Engineer: The binder covers a helical face and neighbouring strands and loops of a nucleotidyltransferase family protein from Flavobacterium sp., shown here as what may be a single domain.

Target: MIFDNKKIKENLIALCIKHNVKFLFAFGSVIRDDFDENNSDIDLIVDINIENPIEKGEHLMQFWSELEQLFHKKVDLLSSNSIKNPILKQEIENSKKLIYAA

Starting nanobody: EVQLVESGGGLVQPGGSLRLSCAASGRTVSGDVLGWFRQAPGQEREFVALINWSGRRADYSDSAKGRFTISRDNAKNTVYLQMNSLKPEDTGVYFCAAYNASYSNRIYWGQGTQVTVSS

Computed backbone of the complex, before any changes:
């Protein structure tokens, strides 16, 4: 997996600390064998431990763009609280992989 | 440097709809994360909606979910906020924001557009 690369992992940890990330999970093709290095997006779910609404929004915005720069790929970043579709939520819970925990 | 200009604000009755636009100039924002924030009188500015550079994923505040839709048109260098079922608590100045770590270490902000929801 892309997350097992030592350089990427070290930089990812640094970004998570910078943005006060509590949990980061991966799901979708990035955690499966069918990940296409050229065409696949990286699907991530984040929980940022920030209560202030402006500060949280700014951190999400910056983290999202910085992740895309780190991976040189499209990143689909979701907040853990933004998923309302119960079928999608269940599929993610069944397959997600923990990438970072504070 | 990017410049952001919001438009589409105005006075609307509760239950009404508005569509905000934010036109970017100075550079393309097709690679940026774009967003809408708002500031009510006497309150801190708060997150409303974010959209990634492809436009395929959006994240919303709890107050915006189900009522607001962010979208982007990269050919027009523009981001939109469709606001439906407006409530008096949605009153405030709405700001467009852009960020791309490849270009800058700061978020760029527009000057804002006023939205007033009142009978």
């Amino acid at each position: 997996m892309i997350f097992d690369n030592k350089k990427i992992k070290e930089n990812l940890i640094a970004l998570c600390i910078k943005h006060n990330v509590k949990f980061l999970f991966a799901f979708g093709s990035v955690i499966r064998d069918d990940f296409d290095e050229n065409n696949s997006d990286i699907d991530l779910i984040v929980d940022i431990n920030i209560e202030n609404p402006i500060e949280k929004g700014e951190h999400l915005m910056q983290f999202w763009s910085e992740l895309e720069q780190l991976f040189h790929k499209k990143v689909d970043l979701l907040s853990s609280n933004s998923i309302k579709n119960p079928i999608l939520k269940q599929e993610i819970e069944n397959s997600k992989k923990l990438i970072y925990a504070a | 440097e990017v410049q952001l200009v919001e438009s589409g604000g105005g006075l609307v009755q509760p239950g009404g709809s508005l569509r905000l636009s934010c036109a970017a100039s100075g550079r393309t924002v097709s690679g940026d994360v774009l967003g809408w924030f708002r500031q009510a009188p006497g309150q801190e500015r708060e997150f409303v909606a974010l959209i990634n550079w492809s436009g395929r994923r959006a994240d919303y505040s709890d107050s915006a979910k189900g009522r607001f839709t962010i979208s982007r048109d990269n050919a027009k260098n523009t981001v939109y906020l469709q606001m439906n079922s407006l409530k008096p608590e949605d009153t405030g100045v709405y700001f467009c924001a852009a960020y791309n770590a490849s270009y800058s270490n700061r978020i760029y902000w527009g000057q804002g557009t006023q939205v007033t929801v009142s009978s």

What is that surface like?

Analyst: The target's helical stretch presents hydrophobic I54, L60, M61 and W64 among polar residues, with acidic D41, D43 and D76 to one side. All structures and outcomes here are predictions from computed models, with nothing measured. Numbering is sequential along each chain, rather than by an antibody scheme. Each round is compared with the parent, the best design so far.

Engineer: In the binder's CDR3, Y99 lies against target M61, Q62 and S65. What does Y99L do?

Analyst: The modelled interface deteriorates, and no reliable binding pose emerges. Leucine is still hydrophobic, but probably cannot reproduce the ring's broad contact with the helix.

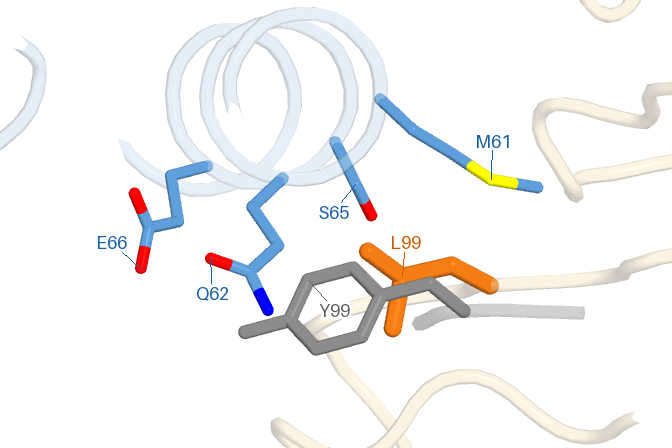
Y99L near target M61, Q62, S65 and E66, with the old side chain gray, the new one orange and target residues blue. Dashes in these pictures mark polar contacts in a single prediction; the discussion ignores those that don't recur across predictions.

Engineer: N105, also in CDR3, only grazes target Q62. What about N105S?

Analyst: The modelled interface is essentially unchanged. Serine grazes Q62 too, so this position seems to contribute little. The parent keeps asparagine.

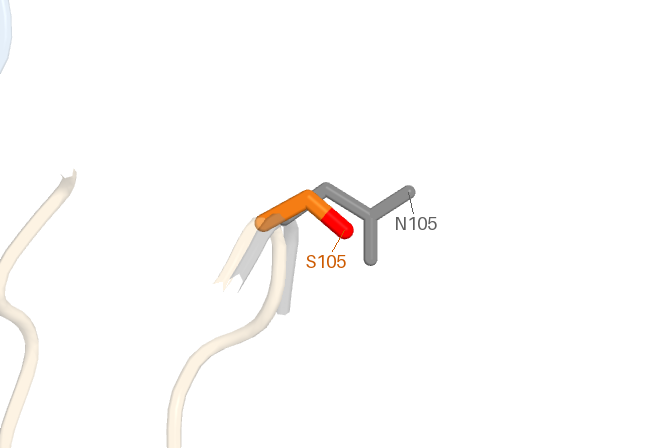
N105S, with no target residue close enough to be drawn.

Engineer: R56N replaces a CDR2 arginine that forms salt bridges with target D41 and D76. How does it fare?

Analyst: The modelled interface holds level, and the parent stays. Asparagine hydrogen-bonds to D41, while binder N52 loses its hydrogen bond to D76 and binder R57 its salt bridge to D43. These charge pairs may be worth little more than the contacts with water they displace.

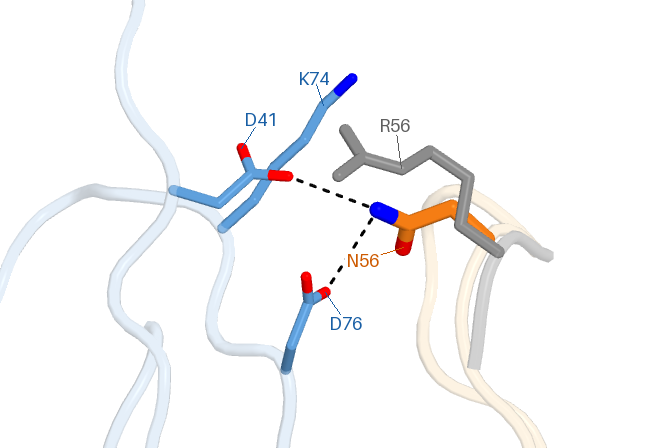
R56N beside target D41, K74 and D76.

Engineer: A101 in CDR3 touches target S65 and E66, and its backbone hydrogen-bonds to S65. And with A101S?

Analyst: There is no real change in the modelled interface, so alanine remains. Serine keeps the backbone bond but loses the packing, and binder Y99 gains a hydrogen bond to E66. A main-chain bond can plausibly survive such a small substitution.

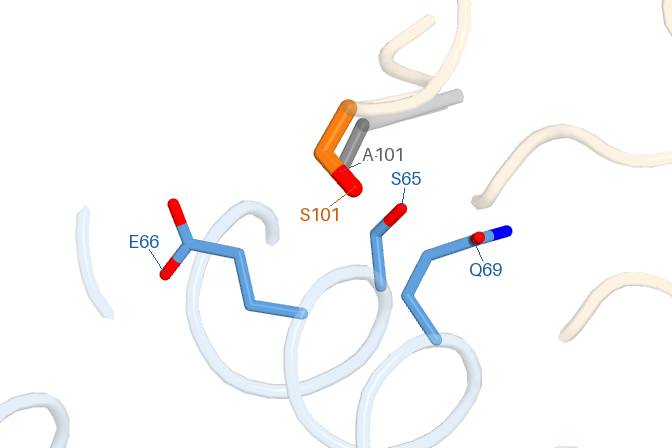
A101S with target S65, E66 and Q69.

Engineer: What happens with L34M in CDR1, where the leucine just brushes target M61?

Analyst: The modelled interface stays about the same, and the substitution is dropped. Methionine is equally marginal to M61, probably because this side chain mainly serves the nanobody's own core.

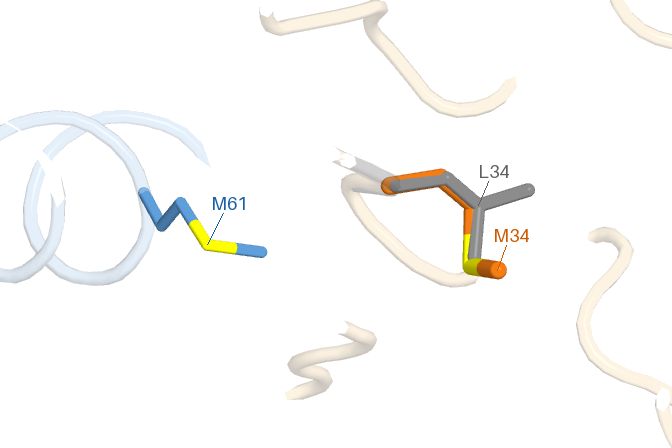
L34M near target M61.

Engineer: Y99P returns to the tyrosine resting on target M61, Q62 and S65. What follows?

Analyst: This round sees the modelled interface deteriorate, with no dependable pose. Like leucine, proline lacks the aromatic face, and it may also distort the backbone leading into CDR3.

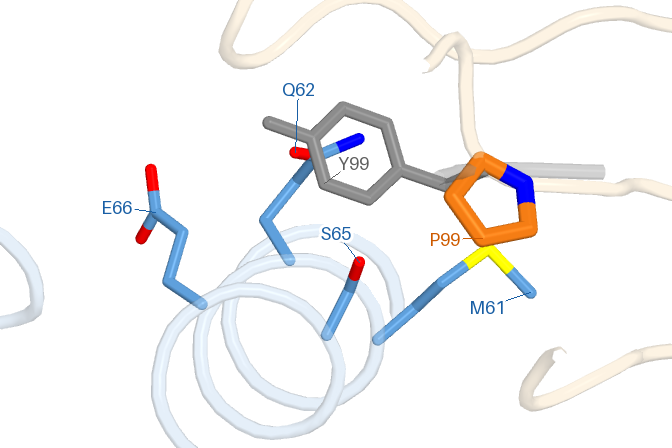
Y99P alongside target M61, Q62, S65 and E66.

Engineer: At the base of CDR3, A97 packs against target M61. How about A97L?

Analyst: The modelled interface deteriorates, leaving the binder without a convincing placement. M61 is already surrounded by binder V33, L50, Y99 and I107, so there is probably no room for leucine's extra bulk.

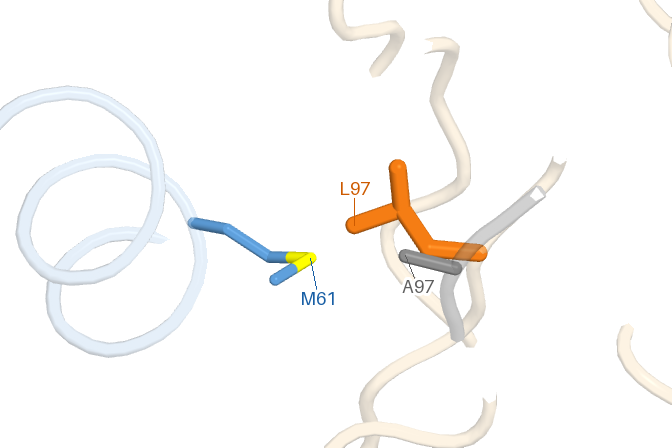
A97L next to target M61.

Engineer: W53 in CDR2 hydrogen-bonds to target E68 and lies against E68 and K74. What comes of W53A?

Analyst: The modelled interface improves, and W53A enters the parent. Alanine hardly reaches E68, and binder R57 loses its salt bridges to D43 and D76, so the contacts do not explain the gain. Possibly the large indole is an awkward fit between charged side chains, and removing it lets the loop settle.

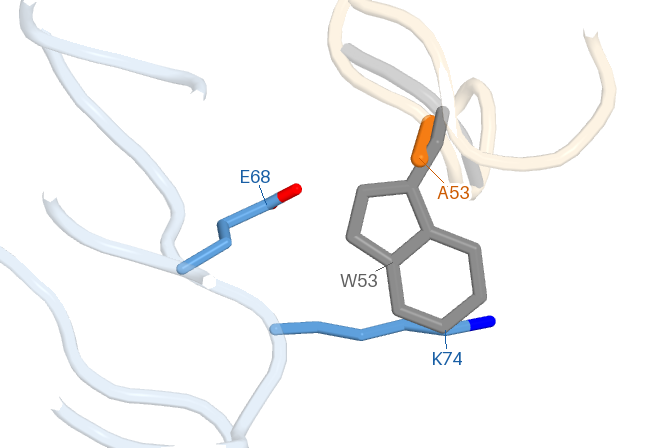
W53A with target E68 and K74.

Engineer: V33 in CDR1 sits against target M61, W64 and S65. What does V33Y do to the new parent?

Analyst: It makes the modelled interface deteriorate sharply, and no trustworthy pose is found. Valine fits closely against the middle of the helix, where a tyrosine ring would likely hold the proteins apart.

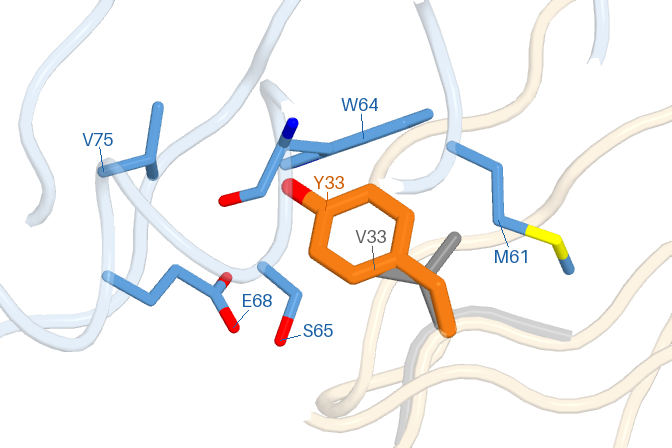
V33Y laid onto the earlier design's pose, with target M61, W64, S65, E68 and V75.

Engineer: A101T revisits the alanine that touches target S65 and E66 and bonds to S65 through its backbone. What is the result?

Analyst: The modelled interface neither gains nor loses appreciably, so the parent stands. Threonine retains the backbone bond and packs against E66 and Q69, while binder D59 loses contact with target L60. As with serine, the main chain seems to matter more than which small side chain it carries.

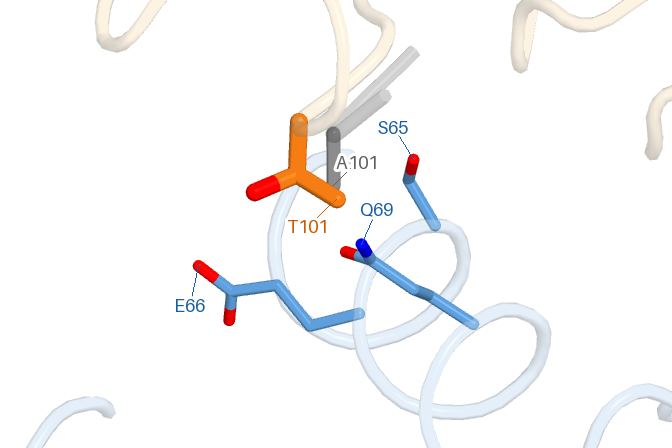
A101T beside target S65, E66 and Q69.

Engineer: And L34I, at the leucine on the fringe of target M61?

Analyst: That leaves the modelled interface much as it is, and leucine stays. Isoleucine also scarcely meets M61. Elsewhere, binder F37 picks up target M61, E46 picks up P53 and R57 regains its salt bridge to D76, while D59 loses L60. Similar hydrophobic residues appear interchangeable here.

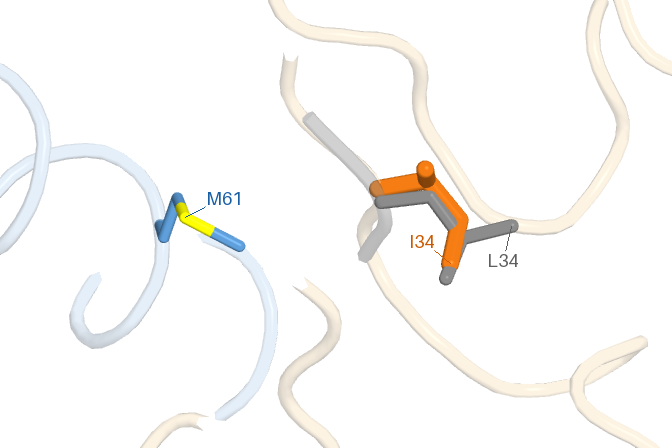
L34I near target M61.

Engineer: D59 in CDR2 touches target L60 and hydrogen-bonds to S79. What does D59Y bring?

Analyst: With tyrosine the modelled interface improves, and D59Y joins W53A in the parent. The hydrogen bond goes, but the ring packs against target L60, W64, L78 and S79, and binder F47 gains contact with K56. This largely hydrophobic patch probably suits an aromatic ring better than a carboxylate, which is costly to shield from water.

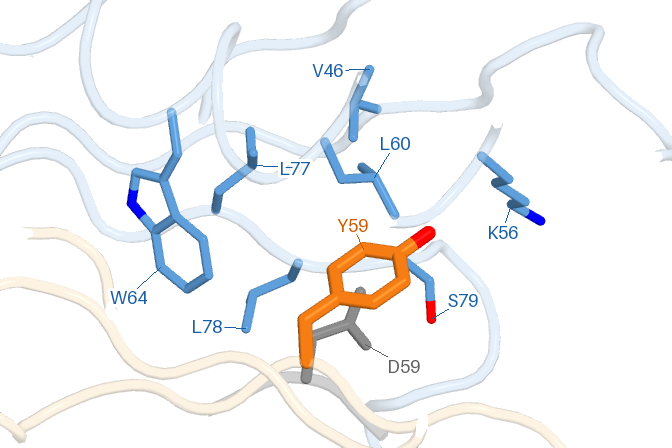
D59Y among target V46, K56, L60, W64, L77, L78 and S79.

Engineer: L50, in CDR2, now contacts target L60, M61 and W64. How does L50Y compare?

Analyst: The modelled interface deteriorates badly, with no credible pose. Leucine appears to fill this hydrophobic space already, and tyrosine adds both length and a hydroxyl that would need a partner.

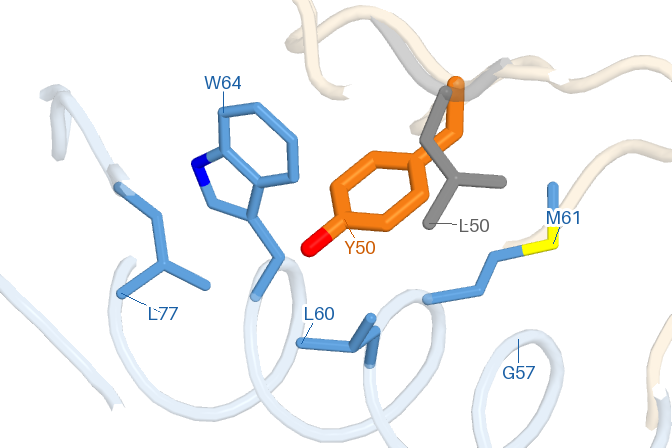
L50Y laid onto the earlier design's pose, with target G57, L60, M61, W64 and L77.

Engineer: What about L50W, against the same target L60, M61 and W64?

Analyst: Again the modelled interface deteriorates by a wide margin, and the pose is uncertain. Tryptophan is largely hydrophobic, which suggests that size and shape are the obstacle for both rings.

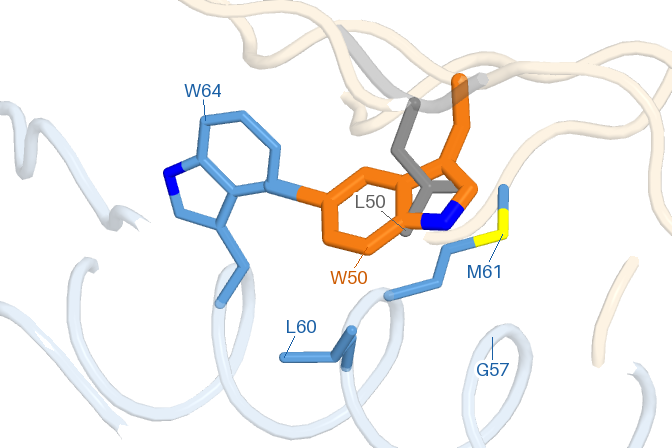
L50W with target G57, L60, M61 and W64.

Engineer: Y99W puts a different ring where tyrosine meets target M61, Q62 and S65. How does that go?

Analyst: A large deterioration follows in the modelled interface. Tryptophan keeps those contacts and adds E66, and binder N52 gains a hydrogen bond to E68. However, binder N52 and R56 lose their bonds to target D76, and I107 loses Q62. The larger ring may shift the whole binder. Together with leucine and proline, it suggests a site fitted to tyrosine's dimensions.

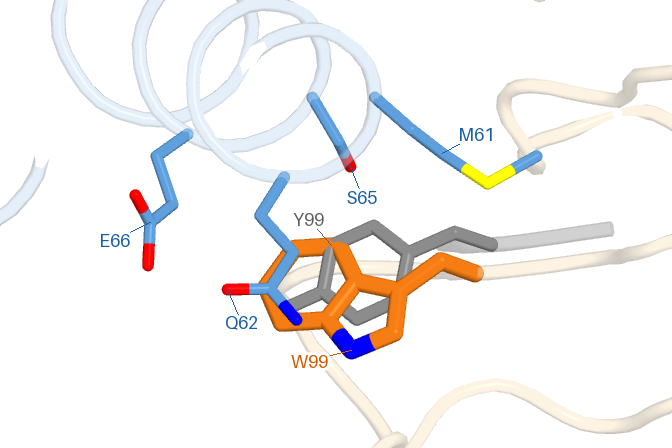
Y99W against target M61, Q62, S65 and E66.

Engineer: A58 in CDR2 makes only glancing contact with target W64. What is the effect of A58G?

Analyst: Here the modelled interface improves, and the parent takes on A58G. Glycine has no stable target contact itself. Binder R45 gains a backbone-to-backbone hydrogen bond with target I54, E46 meets P53, and F37 trades E58 for M61. Meanwhile binder N52 loses its bond to D76, and R57 leaves W64. The benefit is presumably indirect, perhaps from backbone freedom that lets the framework seat better.

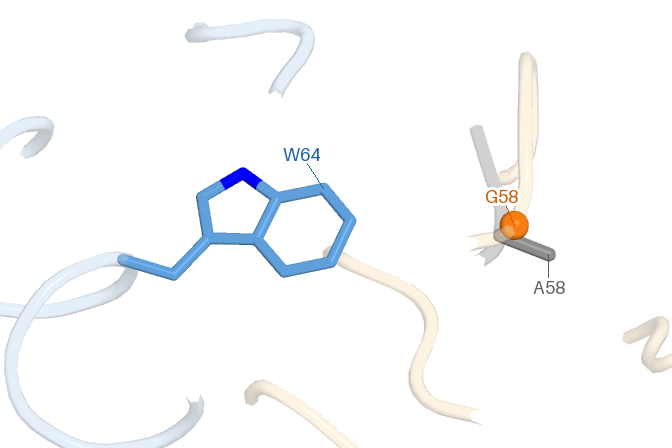
A58G near target W64.

Engineer: L50R replaces the leucine contacting target L60, M61 and W64 with arginine. Where does that lead?

Analyst: The modelled interface deteriorates severely, and the binder finds no reliable placement. Like both rings, arginine is larger than leucine, and it would also bury a charge among hydrophobic residues.

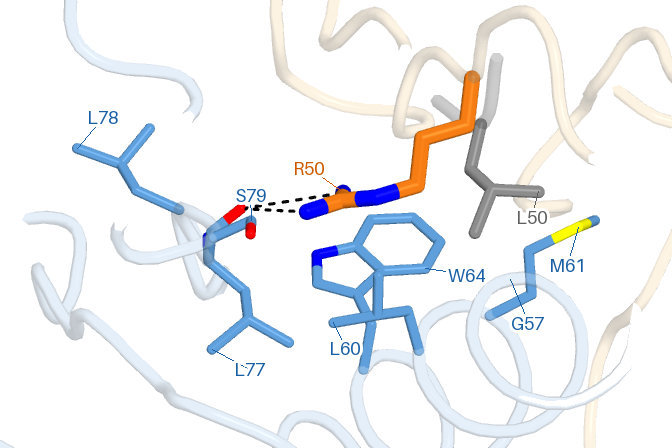
L50R with target G57, L60, M61, W64, L77, L78 and S79.

Engineer: A98 in CDR3 lies at the very edge of target M61. What does A98L change?

Analyst: Little, as the modelled interface comes out about even, and alanine is retained. Leucine remains marginal to M61, though binder N52 gains packing with target E68 and S102 a hydrogen bond to Q69. Unlike position 97, this side chain probably points away from the target.

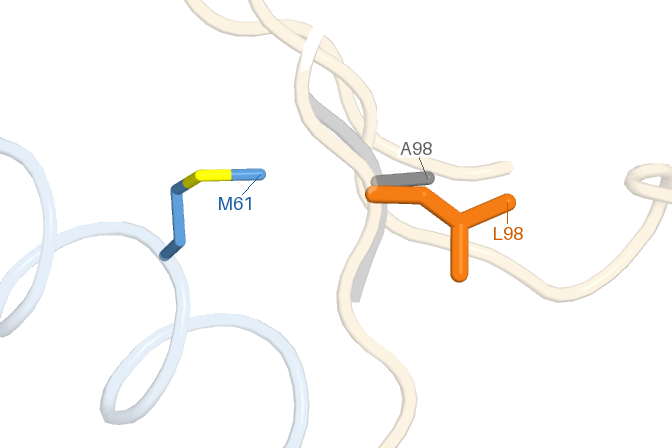
A98L near target M61.

Engineer: I51 in CDR2 only skims target W64. What about I51T?

Analyst: The modelled interface is effectively the same, so the parent keeps isoleucine. Threonine also skims W64. Binder R57 gains packing with target D76, and Y59 a hydrogen bond to the backbone of V46, without a net benefit. Position 51 seems to have little direct role.

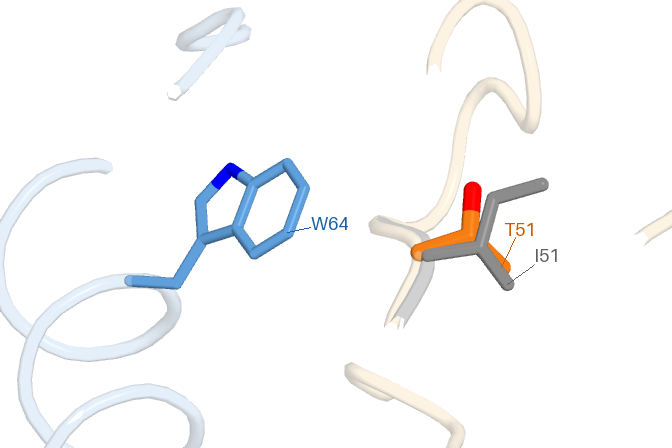
I51T near target W64.

Engineer: Which design comes out best overall?

Analyst: The one carrying W53A/A58G/D59Y, all in CDR2. Its modelled interface improves greatly over the start, and its pose is predicted with confidence.

Final nanobody: EVQLVESGGGLVQPGGSLRLSCAASGRTVSGDVLGWFRQAPGQEREFVALINASGRRGYYSDSAKGRFTISRDNAKNTVYLQMNSLKPEDTGVYFCAAYNASYSNRIYWGQGTQVTVSS

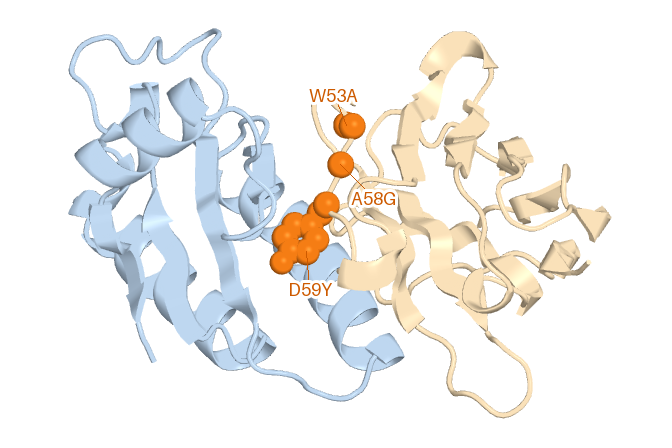
The whole final complex, with the target pale blue, the binder pale orange and the side chains that differ from the start as orange spheres.

Engineer: So what does this target want from a binder?

Analyst: The predictions favor a close hydrophobic fit around target L60, M61 and W64. That means compact side chains at binder V33 and A97, leucine at 50, and tyrosines at 59 and 99. Framework F37, R45, F47 and W109 extend the contact along the target from I54 to M61, although no round varies them.

Around that centre, the models prefer alanine to tryptophan at binder 53 and glycine to alanine at 58, and they accept small residues at 101, whose backbone bonds to target S65. Binder R56 pairs with the target's acidic patch, but asparagine does about as well in the starting design. The substitutions tried at binder 34, 51, 98 and 105 make little difference.

The predictions argue against extra bulk at binder 33, 50 and 97, a buried charge at 50, and leucine, proline or tryptophan at 99. They favor adding an aromatic ring where the target appears to offer an unfilled hydrophobic patch, as at binder 59, and preserving the fit where it is already snug.